Editing a nanobody against a Flavobacteriaceae SmpA/OmlA lipoprotein

The starting design is a 120-residue nanobody that has no reliably predicted way of sitting on its target, a lipoprotein SmpA/OmlA domain-containing protein from Flavobacteriaceae. Every structure and outcome here comes from computation rather than measurement.

Target: MKKIFYTNFFLFILLISCSKANQENFEDLKKIETGMEVKKVLSIMRNDPINVKRAPWNDSLFIYYFSSPAAASDHYKIIFKEEDSTVIEINFGD

Starting binder: QVQLVESGGGLVQPGGSLRLSCAASGFTISDHIMSWVRQAPGEGFEWVSSILRRGSTLDGDSAKGRFTTSRDDAKNTLYLQMSNLQPEDTGVYYCATSTVVGVVSRIHSWGQGTQVTVSS

Predicted complex (target, then binder):
Amino acid sequence: MKKIFYTNFFLFILLISCSKANQENFEDLKKIETGMEVKKVLSIMRNDPINVKRAPWNDSLFIYYFSSPAAASDHYKIIFKEEDSTVIEINFGD
Amino acid sequence: QVQLVESGGGLVQPGGSLRLSCAASGFTISDHIMSWVRQAPGEGFEWVSSILRRGSTLDGDSAKGRFTTSRDDAKNTLYLQMSNLQPEDTGVYYCATSTVVGVVSRIHSWGQGTQVTVSS
Repeated sequence: MKKIFYTNFFLFILLISCSKANQENFEDLKKIETGMEVKKVLSIMRNDPINVKRAPWNDSLFIYYFSSPAAASDHYKIIFKEEDSTVIEINFGD
Repeated sequence: QVQLVESGGGLVQPGGSLRLSCAASGFTISDHIMSWVRQAPGEGFEWVSSILRRGSTLDGDSAKGRFTTSRDDAKNTLYLQMSNLQPEDTGVYYCATSTVVGVVSRIHSWGQGTQVTVSS
């Protein structure tokens, strides 16, 4: 009886983790290069960011987060310099 | 001529709600990143929220869970629904266009602002 409930819960989790946006973000993130302007980054990424934060270790940096599989300990992210809004780091999580 | 006109500010008690509007003319708001930015008395500018061209919204830390940004493309109008307002939310609220989400130094065009005062 609990098997049916766990099967439905497992299918629900799989649907969330297999989202089209996660796969597209992975493919698009590979096309991003350091020094790239944020406007170009947003044209390459097919999906919008899910969050934007100032970097907690450096007030001169801001971070765009993109959806990623639930198993990742961190979201996909791109880190920009505020001064010129160019990429300094690309991170696939962790 | 490009214009952004904010309205809907006022005096409200703590815990209250307000809805801000920003009427845009001279351009189509769905073609741009549109942002709400505020300035508390004696403070710098703080990014509140943005709506991206595709309609996704992103919230600054102060807005999460309390404020909702939306857009009516037919009216070319941006909205900020604020709830559970606190004295810390007092300030002038600006509607803006920008090239970058969440970065006040990259704001391209500003409205004149609308005052929000939260006080008992």

Residues are numbered sequentially along each chain, not by an antibody scheme. Each round edits the working design, meaning the best binder so far.

Round 1. Computationally, the binder carrying Arg106Lys in CDR3 binds comparably to the starting design. The lysine rests against target Glu82 and hydrogen-bonds to the backbone of Glu82 and Glu83. A positive side chain suits this acidic loop, but the contacts bring no clear gain, and Arg106 stays.

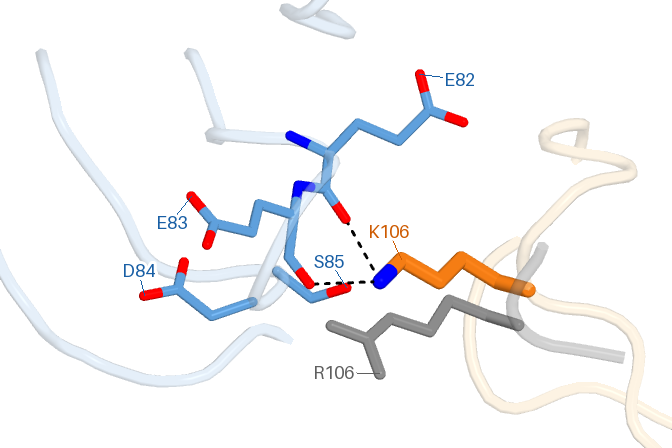
Arg106Lys, with the old side chain in gray, the new one in orange, and target Glu82, Glu83, Asp84 and Ser85 in blue. Throughout, dashed lines are the polar contacts of just the one model drawn; some don't hold up in repeat predictions, and the text doesn't count them.

Round 2. Swap in Gly102Asn and Ser105Leu, both in CDR3, and predicted binding ends up weaker. One edit restricts a flexible backbone and the other replaces a hydroxyl with a greasy branch. With no dependable pose before or after, neither can be singled out, and both are dropped.

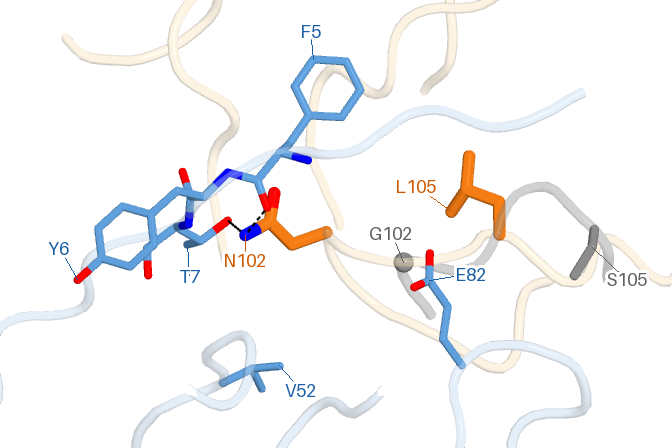
Gly102Asn and Ser105Leu, with target Phe5, Tyr6, Thr7, Val52 and Glu82.

Round 3. Where Leu58Gly is made in CDR2, modelled affinity slips. Glycine removes a hydrophobic side chain and loosens the backbone. Either could matter, though the binder's placement remains uncertain. Leu58 stays.

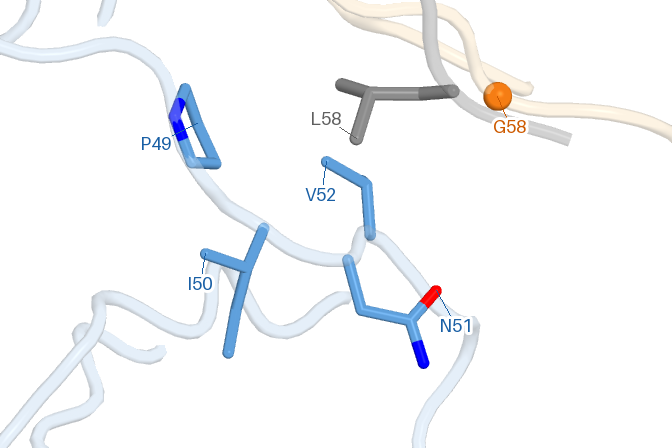
Leu58Gly, with target Pro49, Ile50, Asn51 and Val52.

Round 4. With Leu52Phe in CDR2 and Thr99Leu in CDR3, predicted affinity holds about level. The added hydrophobic bulk does not settle the binder onto the target, and the working design is unchanged.

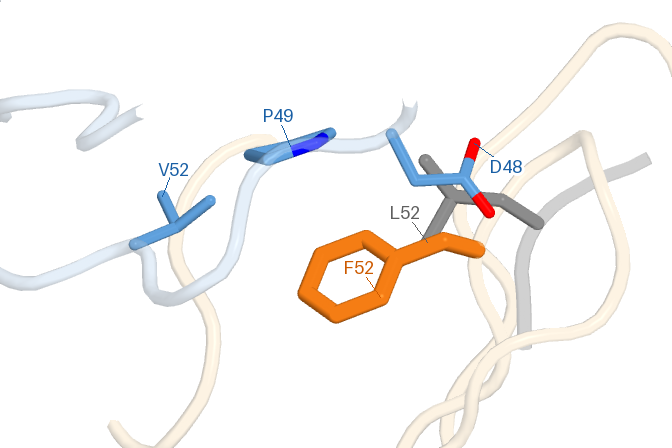
Leu52Phe, with target Asp48, Pro49 and Val52.

Round 5. Leu58Ile in CDR2 comes with Arg106Ser in CDR3, and the prediction is looser binding than the working design's. The first edit moves a branch point, while the second removes a long, charged side chain. There are no trustworthy contacts to explain the loss, and neither edit is kept.

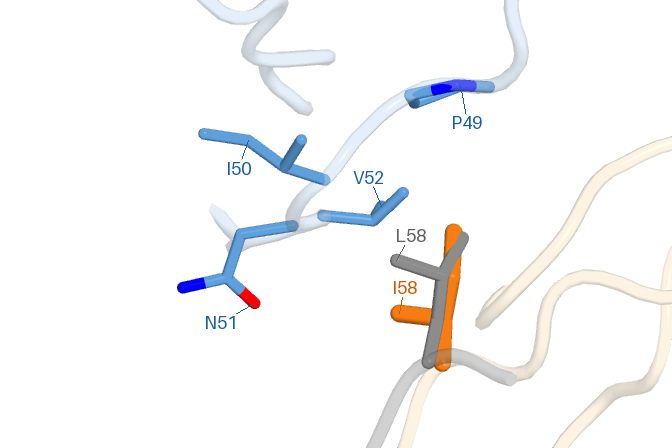
Leu58Ile, with target Pro49, Ile50, Asn51 and Val52.

Round 6. Computationally, the binder carrying Val100Arg and Arg106Ile binds less favorably than the working design. The pair effectively makes a charge and a hydrophobic branch trade places in CDR3. The pose stays unresolved, but since net charge is unchanged, where these groups sit seems to matter. Both edits are discarded.

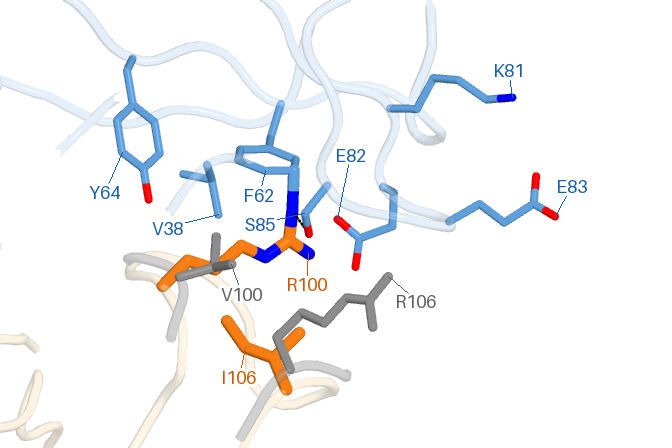
Val100Arg and Arg106Ile, with target residues including Val38, Phe62, Tyr64 and Glu82.

Round 7. Swap in Val103Ile in CDR3 and the nanobody is expected to bind much like the working design. Valine's partners were uncertain, whereas isoleucine is modelled against target Phe62 and Glu82. The extra carbon appears to fit without adding much, so Val103 remains.

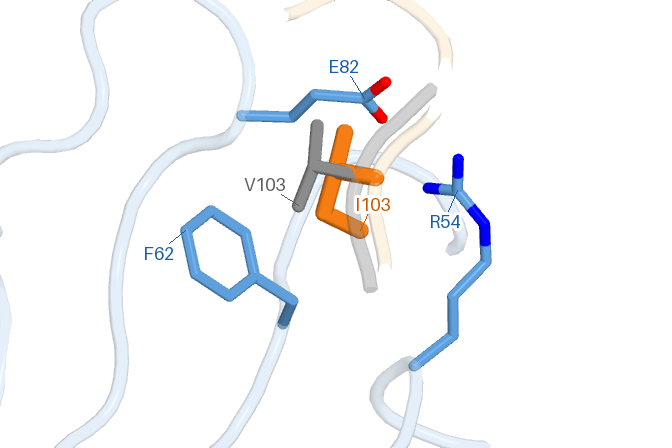
Val103Ile, with the target's Arg54, Phe62 and Glu82.

Round 8. Where Ser56Gly in CDR2 and Arg106Phe in CDR3 are made, computed affinity falls. Both remove side chains that can form hydrogen bonds, and no clear pose emerges. Every variant lacking a positive charge at binder position 106 has fared worse, but each has a second edit, so the pattern is only suggestive. The pair is dropped.

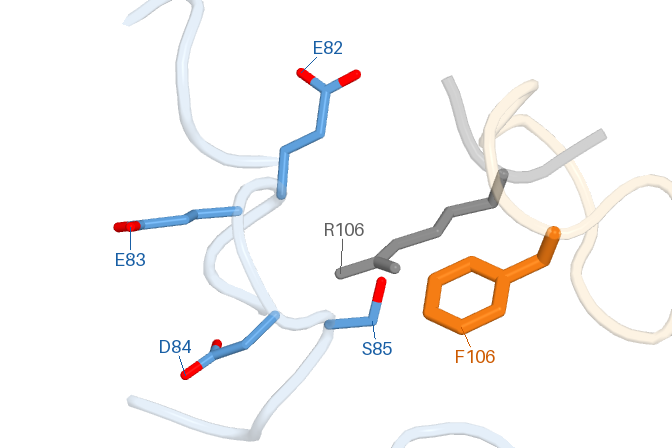
Arg106Phe, with target Glu82, Glu83, Asp84 and Ser85.

Round 9. As a result of Arg54Lys in CDR2, predicted affinity decreases. The charge is the same, so arginine's reach or its broader set of hydrogen-bond donors may count, although neither version is placed well enough to show this. Arg54 stays.

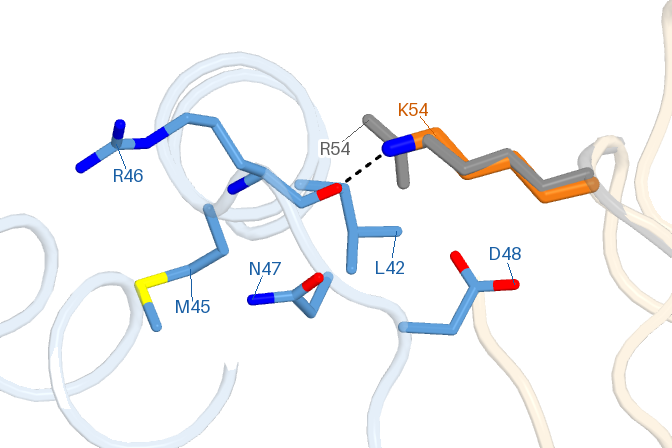
Arg54Lys, with target Leu42, Met45, Arg46, Asn47 and Asp48.

Round 10. For Val101Pro in CDR3, the prediction is tighter binding than the working design's. The binder now has a defined pose, with proline lying against target Leu42 and Tyr64 and its backbone hydrogen-bonding to Tyr64. The ring may hold the loop in a shape that suits this hydrophobic patch between a helix and a strand. This becomes the working design.

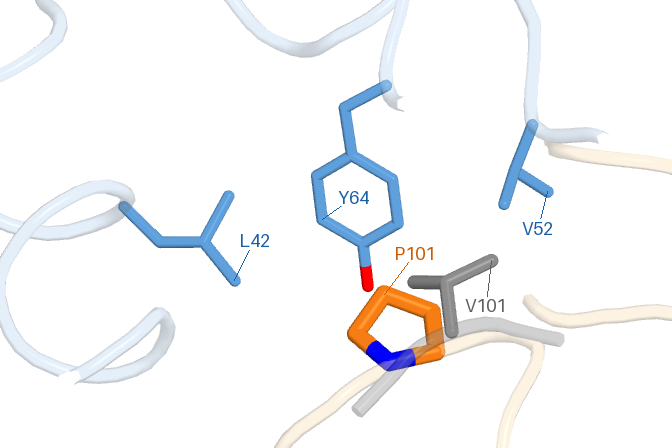
Val101Pro, with target Leu42, Val52 and Tyr64.

Round 11. Computationally, the binder carrying Leu52Thr in CDR2 binds far less favorably than the working design. Leucine leans on target Asp48, and with threonine the pose becomes uncertain again. A shorter, more polar side chain may fail to fill that space, which would fit bulky phenylalanine being tolerated in round 4. Leu52 is retained.

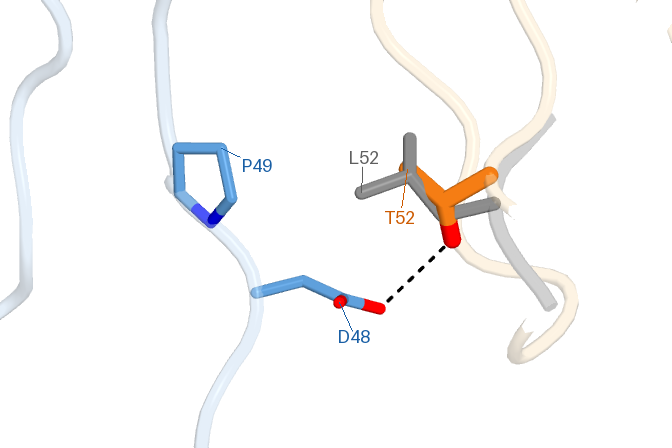
Leu52Thr, with target Asp48 and Pro49.

Round 12. Swap in Ser56Leu in CDR2 and the nanobody ends up a far weaker binder in the model. Serine sits against target Asp48 and hydrogen-bonds to it, while the leucine variant has no settled placement. Putting a bulky hydrocarbon where a hydroxyl met a carboxylate is the likely problem, and Ser56 stays.

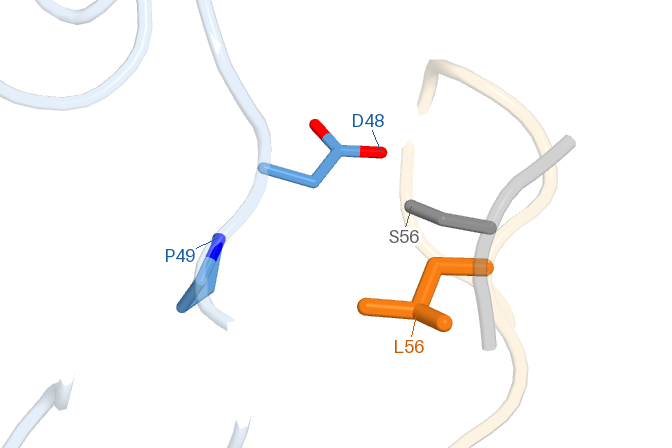
Ser56Leu, with target Asp48 and Pro49.

Round 13. Where Thr99Asp is made in CDR3, predicted affinity climbs sharply. Threonine only grazes target Leu42, but aspartate lies against Lys39 on the target's helix and forms a salt bridge with it. That charge pairing, which leucine could not offer in round 4, probably drives the gain. Elsewhere, binder Val100 gains contact with target Ser85, binder Ser105 gains a hydrogen bond to target Glu82, and binder Leu58 loses touch with target Val52. The edit is carried forward.

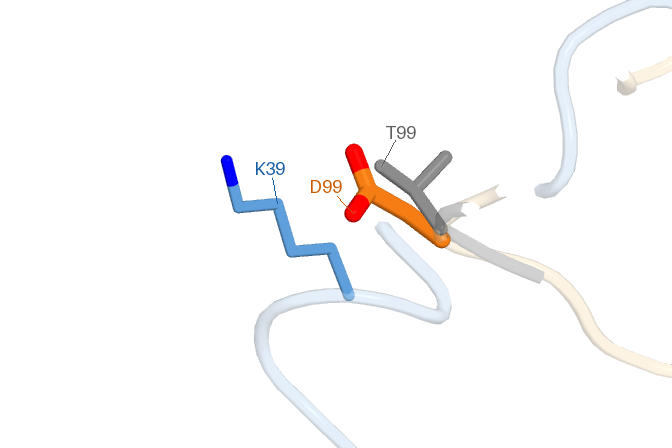
Thr99Asp, with target Lys39.

Round 14. As a result of Arg53Lys in CDR2 and His108Asp in CDR3, computed affinity increases. Neither position touches the target consistently before or after, so the contacts do not explain the gain. An indirect effect on loop shape or overall charge is possible, but neither edit can take the credit alone. Both join the working design.

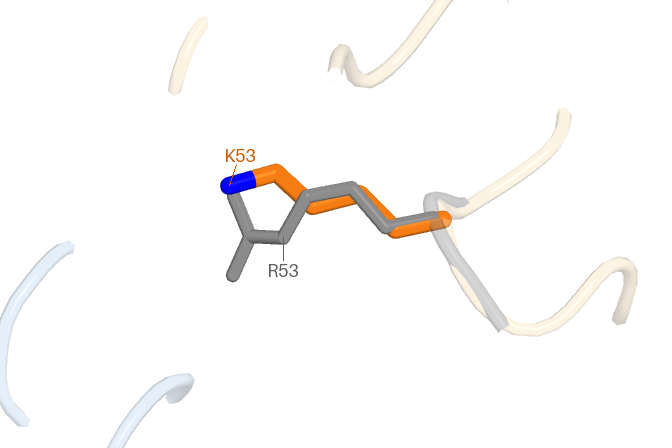
Arg53Lys, with no target residue near enough to be drawn.

Round 15. For Gly102Lys in CDR3, the prediction is far looser binding than the working design's. Glycine just brushes target Val52 and Phe62, and lysine leaves the binder without a reliable pose. A long, charged side chain may not fit beside those hydrophobic residues, or the loop may need glycine's freedom next to Pro101. Gly102 stays.

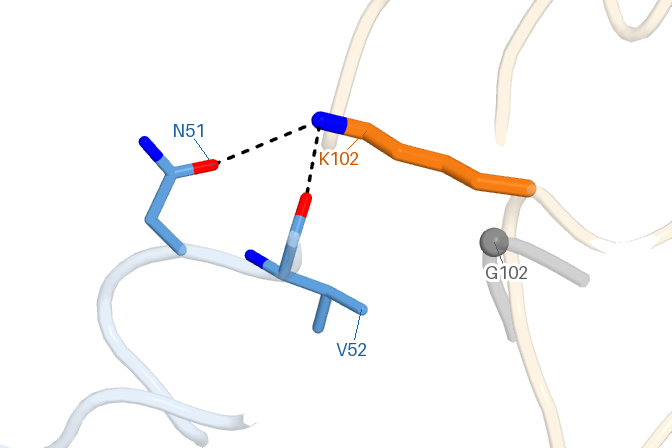
Gly102Lys, with target Asn51 and Val52.

Round 16. Computationally, the binder carrying Ser56Thr in CDR2 and Pro101Leu in CDR3 binds much less favorably than the working design. Threonine keeps serine's hydrogen bond and packing with target Asp48. Leucine keeps both kinds of contact with target Tyr64, but trades Leu42 for Pro49 and Val52. Further away, binder Arg54 loses its hydrogen bond to the backbone of target Met45, and binder Leu58 and Val100 part from target Asn51 and Phe80, respectively. This suggests that the whole binder sits less well even though the edited residues still find partners. Either edit could be responsible, and neither is kept.

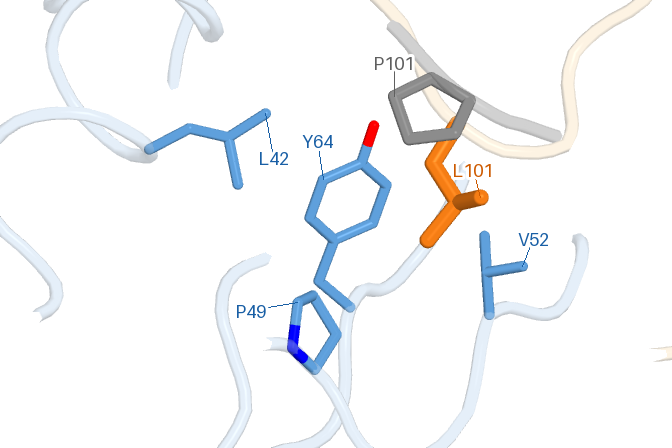
Pro101Leu, with target Leu42, Pro49, Val52 and Tyr64.

Round 17. Swap in Leu52Pro in CDR2 and Gly102Asp in CDR3, and expected binding ends up far weaker. Leucine's contact with target Asp48 and glycine's light touch on target Val52 and Phe62 give way to an undefined pose. Proline may distort CDR2, and aspartate would bring a charge to a hydrophobic spot, though their effects cannot be separated. Both are dropped.

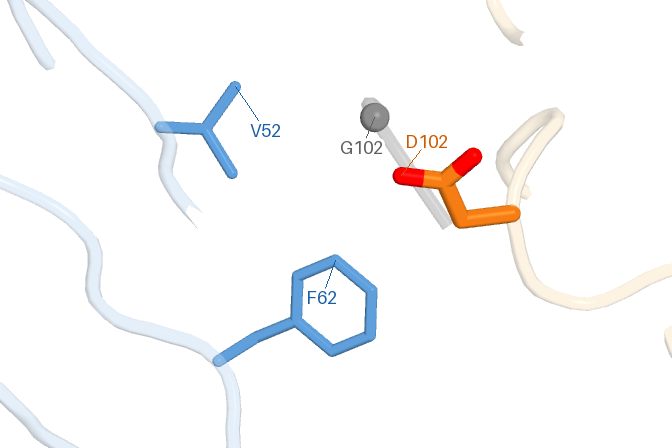
Gly102Asp laid onto the earlier design's pose, with target Val52 and Phe62.

The best design overall is the one from round 14, carrying Arg53Lys, Thr99Asp, Val101Pro and His108Asp. It is predicted to bind far better than the start, through a confidently modelled interface.

Final binder: QVQLVESGGGLVQPGGSLRLSCAASGFTISDHIMSWVRQAPGEGFEWVSSILKRGSTLDGDSAKGRFTTSRDDAKNTLYLQMSNLQPEDTGVYYCATSDVPGVVSRIDSWGQGTQVTVSS

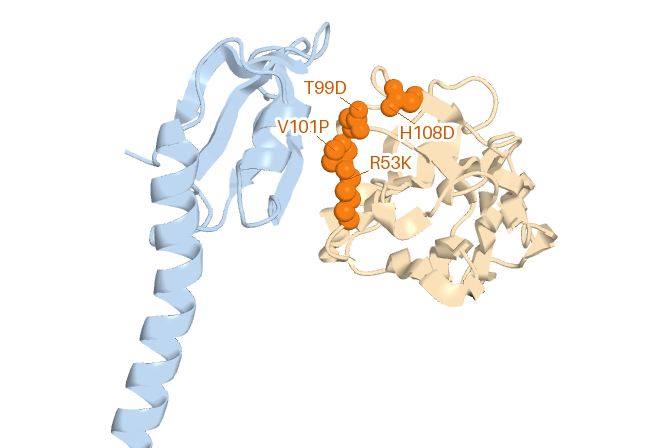
The whole final complex, with the target in pale blue, the binder in pale orange, and side chains that differ from the start as orange spheres.

In CDR3, the predictions favor a compact hydrophobic center flanked by polar anchors. The best-supported choices are an acidic residue at 99 to pair with target Lys39, and proline at 101 against target Leu42 and Tyr64. Binder Val100 covers target Val38, Phe80 and Ser85, while binder Val103 meets target Phe62, Phe80 and Glu82. Binder Ser105 and Arg106 supply hydrogen bonds along the target's Glu82 to Ser85 stretch.

In CDR2, they favor surrounding target Asp48 with hydrophobic bulk at 52, a small hydroxyl side chain at 56, and arginine at 54, which forms a salt bridge and also hydrogen-bonds to the backbone of target Met45 and Arg46. Binder Leu58 lies along target Pro49 to Asn51. In the framework, which goes untested, Trp47 touches target Val52 and Asp61 pairs with target Lys53, though binder Lys64 puts a like charge near that lysine. The binder's own Lys53 and Asp108 are favored as a pair, for reasons that remain unclear.

The predictions argue against trimming the binder's leucines at 52 and 58, substituting lysine at 54, putting a greasy side chain at 56, or replacing Gly102 with a charged residue.